Engineer: The target is subunit NDUFA2 from Blastocystis: MAWRYKLGKCLQEVRFLYCESSAGSKGVRDFIEKQYYSLKAMNPILPIIVRECDGTRAKVLARYDYNNMRELDLEDMTDKEVENCMKRLVEIGEVMPKCPTAIPRPESVV

The starting nanobody, numbered sequentially along its chain, is: EVQLVESGGGVVQPGGSLRLSCVASRINLSNRVIAWYRQTPGNQRDWLATIFELGLTDYADSVKGRFTVSRDNAKNTVYLQMNSLRPEDTALYYCRDLNTGYWGQGTLVTVSS

Predicted structure:
């Protein structure tokens, strides 16, 4: 739960790529179906981009400050494994350098 | 071309321990997200453990407390320490680079009395 509120504080953009029909993308499709709305509601400023591309492997691309990127191949993962990967991408972002000119983030809600 | 090679598999009695190694050519594993999976005949590969940057780790419930994933940057190696092995742990074990999706070739672990 707590990592979901940190997504927009730690990342500048999240992009999911997946195939609408392949078995290998099922975990990403399920994760998006179950959690996209809540993640977007918790992080309204954060771009969460979902792109379907026929034949693509399932992937997530996390963009941090200074255009630091992390790409993870999510093919054949379950939605829980995808969730665990997302949690870890947020935790990595907590210690990444922050750029003052990056897209503004909320400082703290509380 | 990146190649991952697992080693350390073998035959062990129930309750025993093995340490698996995953080494890579042509890449530095220190900044890679490496996962361990296993596969029994006729089944899909099951996720076991992942090691991320900064030493963050995750484990499947079936192996938590028995298996430990670790990384030795000086040797460019990721390890899976397997303790308290059971016959149901018998499988072909793979490491996988989650940054690229590439798999190793696998190392066989057999747990039998």
């Amino acid at each position: 739960m707590a990592w979901r509120y940190k997504l927009g504080k730690c990342l500048q953009e999240v992009r999911f790529l997946y195939c609408e029909s392949s078995a290998g993308s099922k975990g990403v499709r399920d994760f998006i179906e179950k959690q996209y709305y809540s993640l977007k509601a918790m992080n309204p400023i954060l771009p969460i981009i979902v792109r379907e591309c026929d034949g693509t492997r399932a992937k997530v691309l996390a963009r941090y400050d200074y255009n630091n990127m992390r790409e993870l191949d999510l093919e054949d993962m379950t939605d829980k494994e995808v969730e665990n990967c997302m949690k870890r991408l947020v935790e990595i972002g907590e210690v990444m350098p922050k750029c003052p000119t990056a897209i503004p983030r909320p400082e703290s809600v509380v | 071309e990146v190649q991952l090679v697992e080693s350390g598999g073998g035959v062990v009695q129930p309750g025993g321990s093995l340490r698996l190694s995953c080494v890579a050519s042509r890449i530095n594993l220190s900044n890679r997200v490496i996962a361990w999976y296993r596969q029994t005949p006729g089944n899909q590969r099951d996720w076991l453990a992942t090691i991320f940057e900064l030493g963050l780790t995750d484990y499947a419930d079936s192996v938590k407390g028995r298996f430990t994933v670790s990384r030795d940057n000086a040797k460019n190696t990721v390890y899976l320490q397997m303790n308290s092995l059971r016959p149901e742990d018998t499988a072909l074990y793979y490491c996988r680079d989650l940054n690229t999706g590439y798999w190793g070739q696998g190392t066989l672990v057999t747990v039998s009395s």

Analyst: All structures and binding outcomes here are computed rather than measured.

Engineer: In CDR2, Glu53 forms a salt bridge with target Arg70 and touches Ile92. In CDR3, Leu98 rests against target Met77 and hydrogen-bonds with Asp73, backbone to backbone. With E53Q and L98K, would binding suffer?

Analyst: Yes, predicted binding suffers badly, and no reliable pose emerges. Losing a charge pair or putting charge beside methionine could each be responsible.

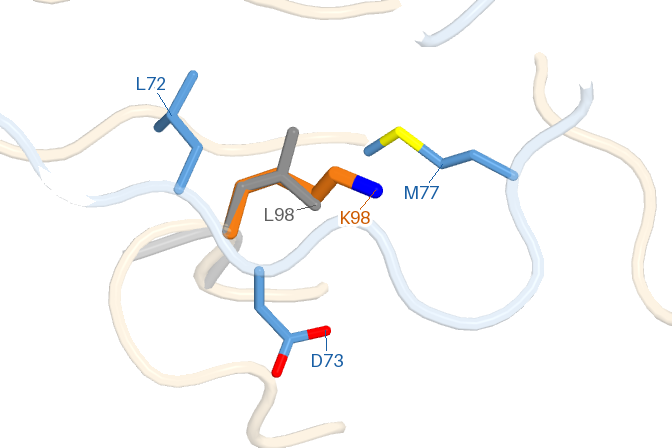
L98K overlaid on the earlier pose near target Leu72, Asp73 and Met77, with the old side chain gray, the new one orange and target residues blue. Here and below, any dashes link polar atoms that lie close in one sampled model; the text goes by what most predictions agree on, which may be fewer bonds.

Engineer: Val33 in CDR1 contacts target Leu72, and Leu56 in CDR2 lies against target Arg88. Which way would V33M with L56Y move binding?

Analyst: Sharply downward, in the prediction, with no dependable placement. Both side chains grow, so crowding is plausible, but neither can be singled out.

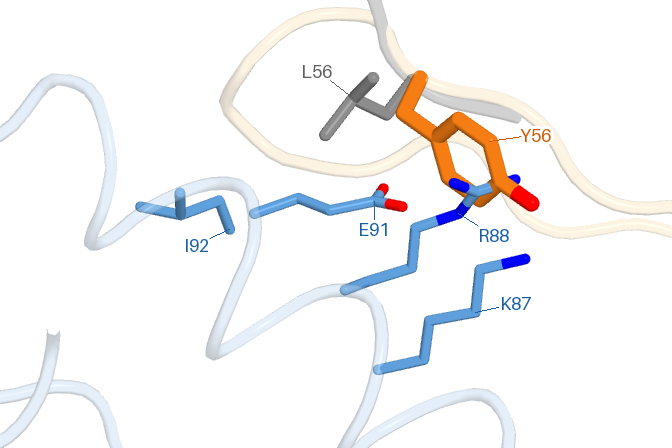
L56Y overlaid on the earlier pose near target Lys87, Arg88, Glu91 and Ile92.

Engineer: Asn99 in CDR3 hydrogen-bonds to the backbone of target Glu71. How does the N99D variant compare?

Analyst: It is predicted to bind far more weakly, and its position is uncertain. Aspartate cannot donate a hydrogen bond as the amide can, and it probably brings unwelcome charge near that glutamate.

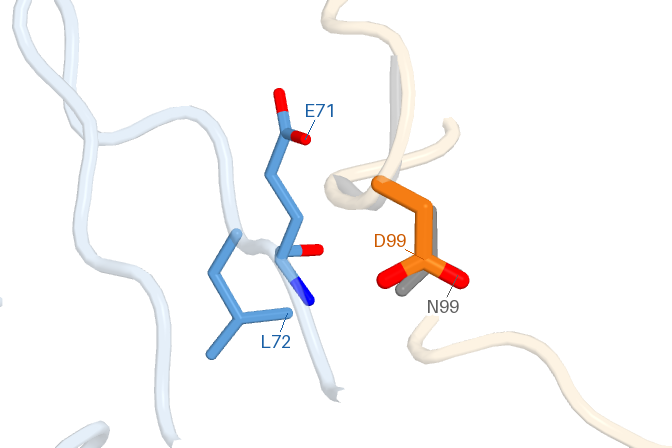
N99D overlaid on the earlier pose near target Glu71 and Leu72.

Engineer: Would L98A alone hurt, given leucine's contact with target Met77?

Analyst: Yes, modelled binding falls steeply, without a convincing pose. Alanine could still make the backbone bond to target Asp73, so the missing nonpolar bulk likely matters.

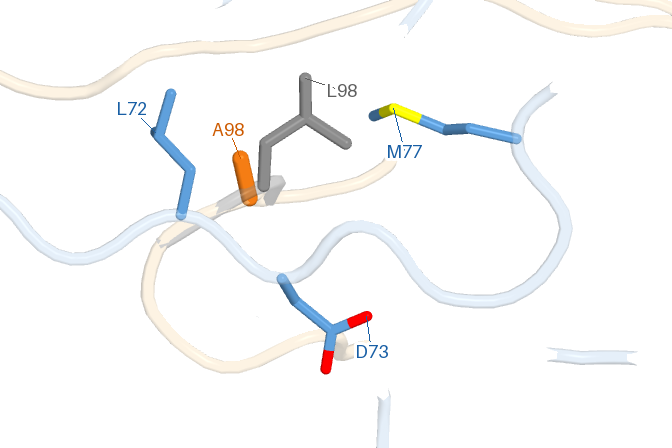
L98A overlaid on the earlier pose near target Leu72, Asp73 and Met77.

Engineer: In CDR3, Thr100 grazes target Asp73, while Gly101 grazes Arg57 and Asp73. Where would T100E with G101L take binding?

Analyst: Far down, by prediction, leaving no trustworthy complex. Glutamate may repel target Asp73, or leucine may restrict a loop that relies on glycine's flexibility.

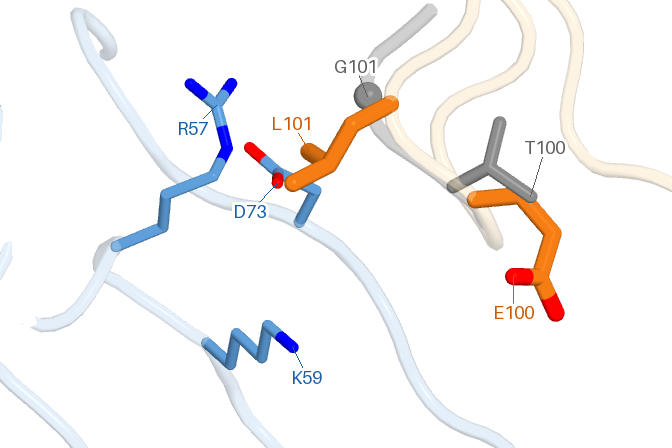
T100E and G101L overlaid on the earlier pose near target Arg57, Lys59 and Asp73.

Engineer: Val33 touches target Leu72, and Leu54 in CDR2 only brushes target Ile92 and Val95. How does V33M with L54H compare?

Analyst: It is predicted to bind more tightly and becomes the template. Met33 reaches target Arg70 as well as Leu72, and His54 settles against Ile92 and Val95. Fuller packing probably helps, though the credit cannot be divided. This also casts suspicion on Tyr56 in the earlier V33M pairing.

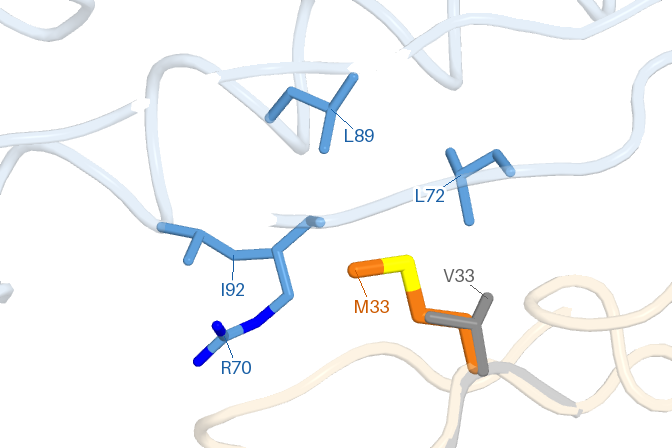
V33M near target Arg70, Leu72, Leu89 and Ile92.

Engineer: Phe52 in CDR2 sits against Cys85 and Arg88 on a target helix, and Glu53 pairs with target Arg70. Would F52Y with E53N harm binding?

Analyst: Yes, severely in the model, which cannot place the binder reliably. Tyrosine keeps the ring, whereas asparagine gives up the charge, so the lost salt bridge is the likelier cause.

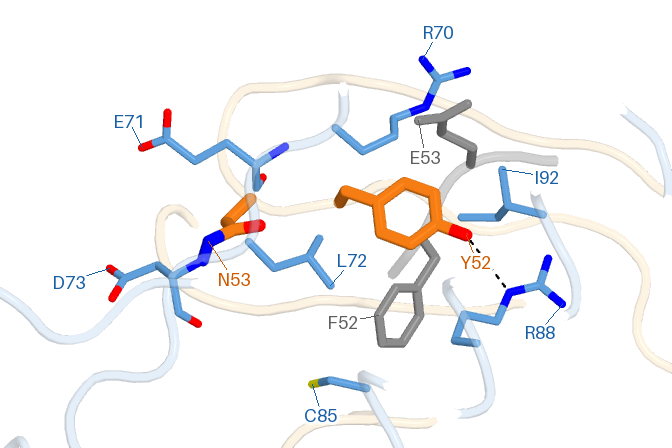
F52Y and E53N near target Arg70, Glu71, Leu72, Asp73, Cys85, Arg88 and Ile92.

Engineer: Phe52 contacts target Arg88, and Asp58 in CDR2 forms a salt bridge with it. Which way would F52G with D58N move binding?

Analyst: Steeply downward, with no settled pose predicted. The target arginine loses both a ring to lean on and a countercharge, and either might suffice.

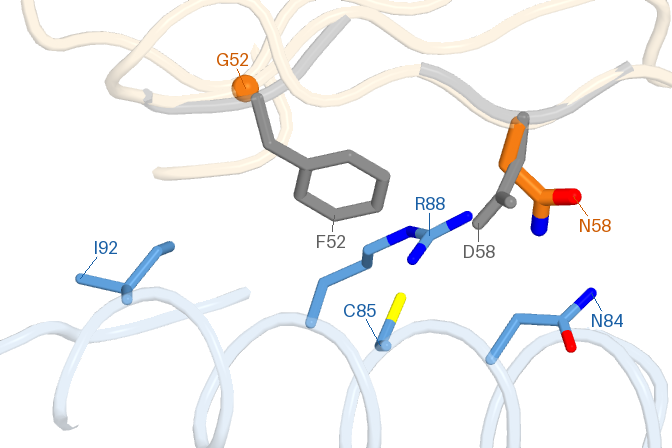
F52G and D58N overlaid on the earlier pose near target Asn84, Cys85, Arg88 and Ile92.

Engineer: How does F52N alone, replacing the ring against target Cys85 and Arg88, compare with the template?

Analyst: Its predicted binding is much weaker, and the docking is unresolved. A small polar amide presumably cannot cover the helix as a broad aromatic face does.

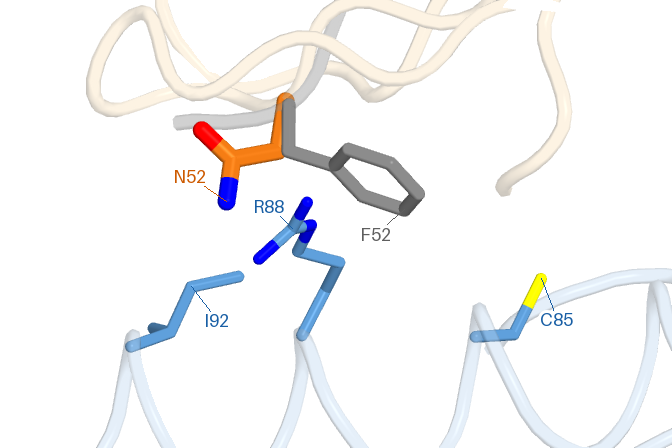
F52N overlaid on the earlier pose near target Cys85, Arg88 and Ile92.

Engineer: Leu56 now touches target Arg88 and Glu91, and Gly101 skims target Arg57 and Asp73. Would binding suffer with L56E and G101E?

Analyst: Yes, a large loss is predicted, with no credible arrangement. Each new carboxylate could meet an acidic target residue, Glu91 or Asp73, despite the nearby arginines.

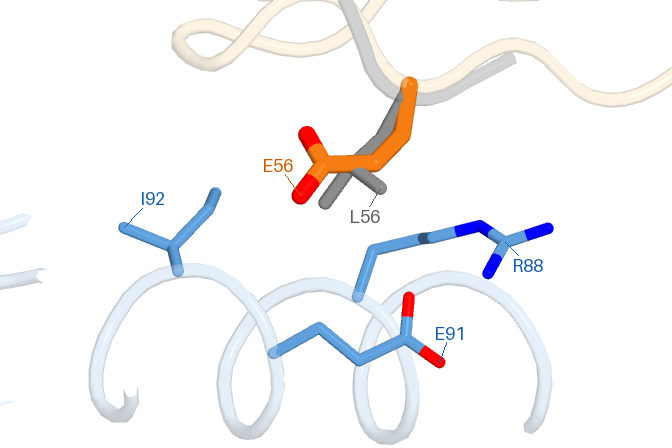
L56E overlaid on the earlier pose near target Arg88, Glu91 and Ile92.

Engineer: Leu98 still meets target Met77 and the Asp73 backbone. In what direction would L98K alone move binding?

Analyst: Far downward in the model, again without a firm pose. Lysine is damaging even with Glu53 intact, which suggests this spot needs a nonpolar side chain.

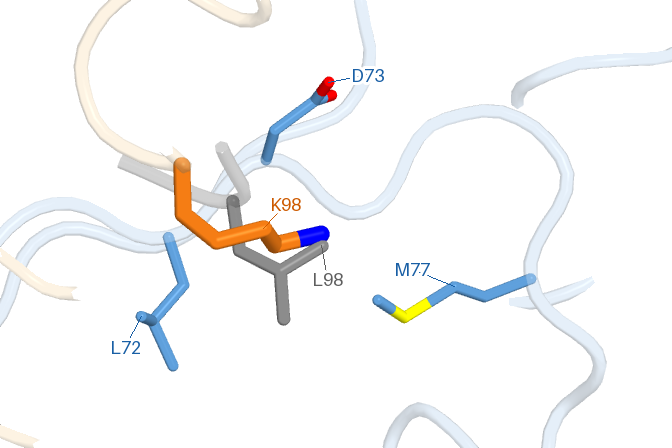
L98K near target Leu72, Asp73 and Met77.

Engineer: Phe52 covers target Cys85 and Arg88, and Leu56 meets target Arg88 and Glu91. How does F52E with L56I compare?

Analyst: It is predicted to bind far more weakly. Glu52 loses the ring's contacts and lies near the like-charged target Glu91, while Ile56 retains only Glu91. Met33 trades target Arg70 for Arg88, and framework Tyr37 hydrogen-bonds to target Glu81. Lost packing and repulsion probably outweigh that new bond.

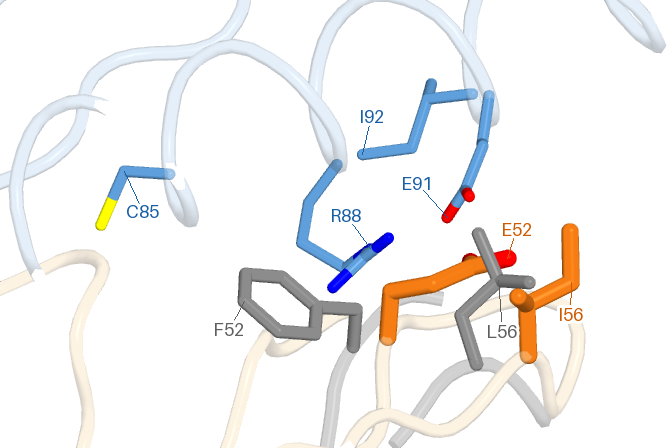
F52E and L56I near target Cys85, Arg88, Glu91 and Ile92.

Engineer: Would L56E with T100S hurt, where leucine touches target Arg88 and Glu91 and threonine just reaches target Asp73?

Analyst: Yes, computed binding drops heavily, and no pose is well supported. Serine is a mild change, so suspicion falls on Glu56, common to both L56E variants but never isolated.

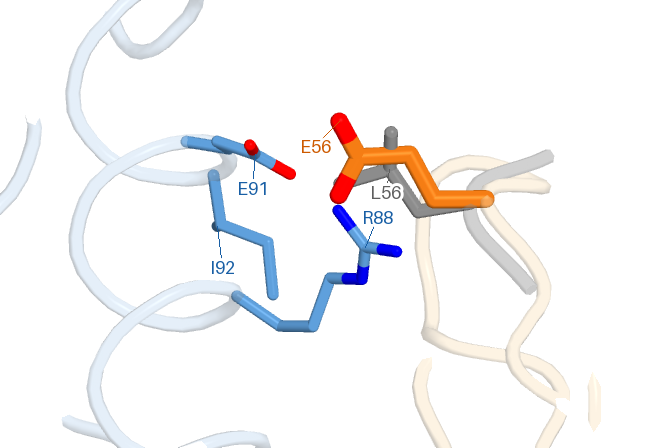
L56E overlaid on the earlier pose near target Arg88, Glu91 and Ile92.

Engineer: Phe52 rests on target Cys85 and Arg88. Arg96 in CDR3, though near target Arg57, forms a salt bridge with Asp73 and bonds to the Glu75 backbone. Where would F52I with R96P take binding?

Analyst: Sharply down, with the predicted placement in doubt. Isoleucine lacks the flat ring, and proline removes those polar links and may distort the loop.

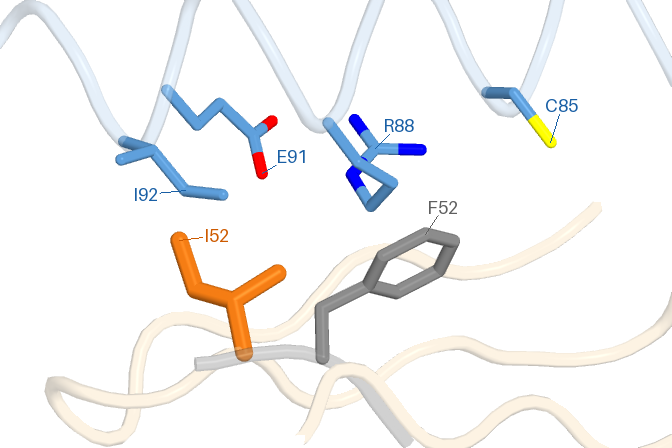
F52I near target Cys85, Arg88, Glu91 and Ile92.

Engineer: Leu56 lies against target Arg88 and Glu91, and Thr100 hardly meets target Asp73. How does L56K with T100G compare?

Analyst: It is predicted to bind more tightly and becomes the template. Lys56 leans on target Arg88 despite their like charges, and Gly100 makes no lasting contact. His54 leaves target Val95 for Arg88 and Glu91, hydrogen-bonding to the latter, while binder Thr57 loses its backbone bond to Arg88. The histidine's new contacts may explain the gain, but neither substitution is isolated.

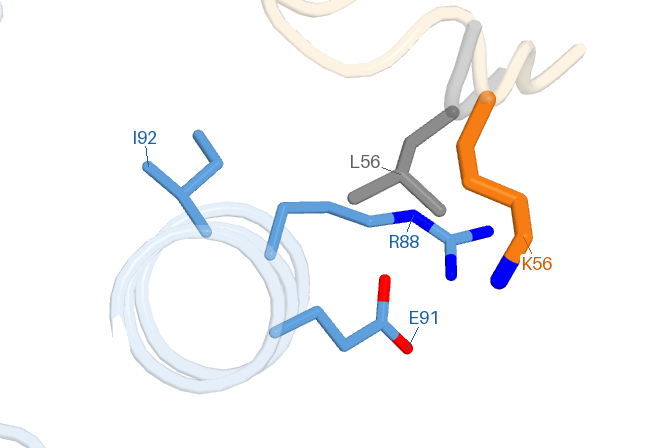
L56K near target Arg88, Glu91 and Ile92.

Engineer: Would binding suffer with F52Y alone, at the ring facing target Cys85 and Arg88?

Analyst: No, predicted binding improves, and this is the new template. Tyr52 keeps both contacts, binder Thr57 regains its bond to target Arg88, and Asp58 touches target Asn84 instead of hydrogen-bonding to it. The hydroxyl has no evident partner, so CDR2 may simply sit better. That further implicates E53N in the earlier pairing, although the template has changed.

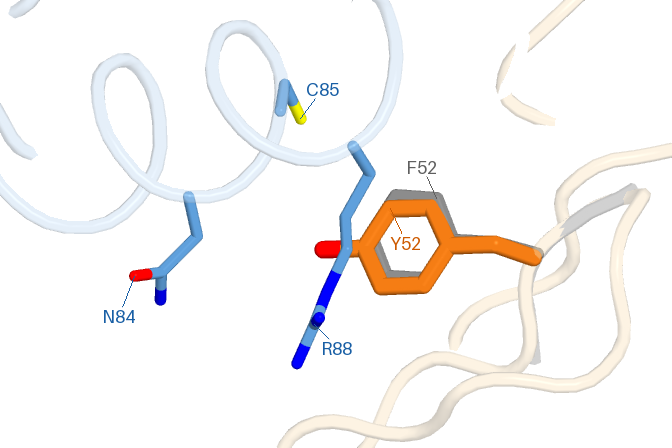
F52Y near target Asn84, Cys85 and Arg88.

Engineer: Arg96 pairs with target Asp73 and bonds to the Asp73 and Glu75 backbones, while Leu98 touches target Met77. Which way would R96K with L98V move binding?

Analyst: Downward, in the prediction. Lys96 holds target Asp73 but loses Glu75, and Val98 keeps its backbone bond but swaps target Met77 for Leu72. Met33 also releases target Ile92, and Thr57 loses its Arg88 bond. Lysine probably cannot span the hydrogen bonds that arginine's branched tip does, though valine may contribute.

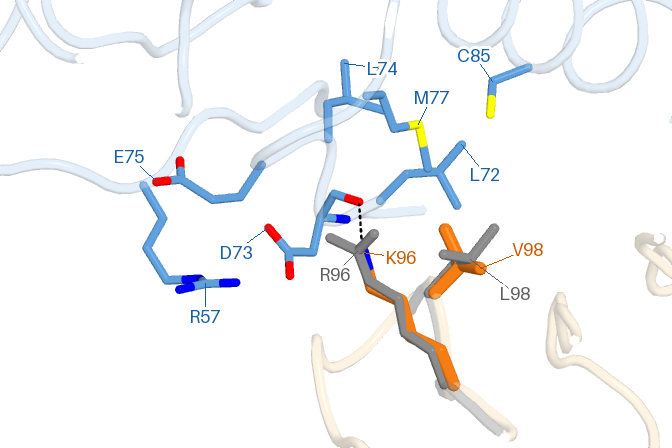
R96K and L98V near target Arg57, Leu72, Asp73, Leu74, Glu75, Met77 and Cys85.

Engineer: Tyr52 lies against target Cys85 and Arg88. How does Y52N compare with the template?

Analyst: It binds far more weakly in the model, and the pose shifts. Asn52 touches target Ile92 instead, and His54 loses Arg88 and its Glu91 bond. In the framework, Trp47 moves from target Glu81 to Asn84, while Arg45 gains links to target Glu81 and the Asp76 backbone. The ring seems to hold the binder in register.

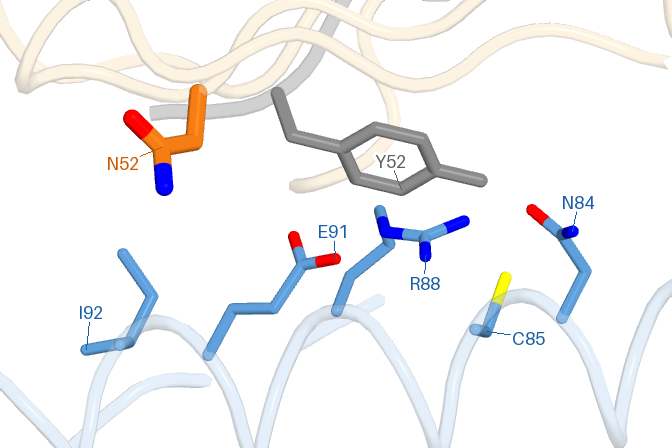
Y52N near target Asn84, Cys85, Arg88, Glu91 and Ile92.

Engineer: His54 touches target Arg88, Glu91 and Ile92, hydrogen-bonding to Glu91, and Leu98 meets target Met77. Would H54L with L98V hurt?

Analyst: No, predicted binding holds about steady, and the template stays. Leu54 contacts target Glu91, Ile92 and Val95, and Val98 reaches both Leu72 and Met77. Met33 moves from target Ile92 to Leu89, Tyr37 bonds to target Glu81, and Thr57 and Asp58 lose their respective contacts with target Arg88 and Asn84. Gains and losses appear to balance, hinting that R96K was the costlier partner of L98V.

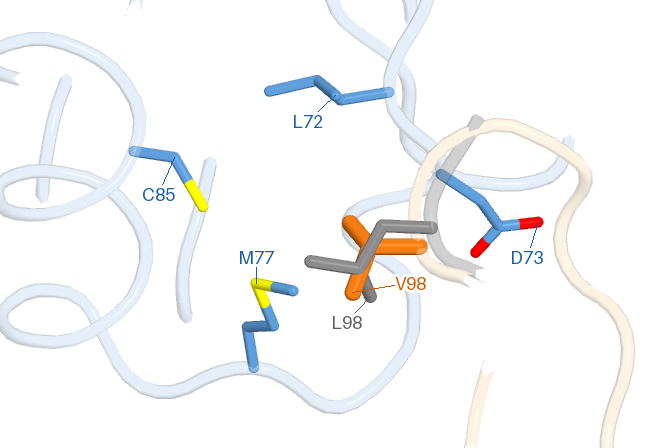
L98V near target Leu72, Asp73, Met77 and Cys85.

Engineer: Which design is best overall?

Analyst: The one carrying V33M, F52Y, L54H, L56K and T100G. It is predicted to bind far better than the start, with a confidently modelled interface: EVQLVESGGGVVQPGGSLRLSCVASRINLSNRMIAWYRQTPGNQRDWLATIYEHGKTDYADSVKGRFTVSRDNAKNTVYLQMNSLRPEDTALYYCRDLNGGYWGQGTLVTVSS

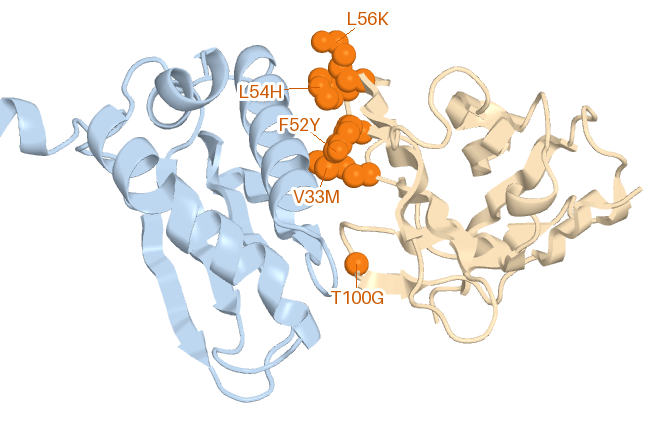
The final complex, with the target pale blue, the binder pale orange and side chains that differ from the start as orange spheres.

Engineer: What does this target want from a binder?

Analyst: Along the target helix, the predictions favor an aromatic ring at binder position 52, preferably tyrosine, against Cys85 and Arg88, with Asp58 supplying the arginine's countercharge. Binder Met33 and His54 fill in around target Leu72 and Ile92, although leucine appears workable at 54, and Lys56 is accepted beside target Arg88.

Along the target strand and adjoining loop, they favor Glu53 opposite Arg70, Arg96 holding Asp73 and the Glu75 backbone, and leucine, or possibly valine, at 98 against Met77.

The clearest things to avoid are asparagine at 52, alanine or lysine at 98, and aspartate at 99. On evidence from paired substitutions only, the predictions also discourage other nonaromatic residues at 52, neutralizing Glu53 or Asp58, replacing Arg96 or Gly101, and adding glutamate at 56 or 100.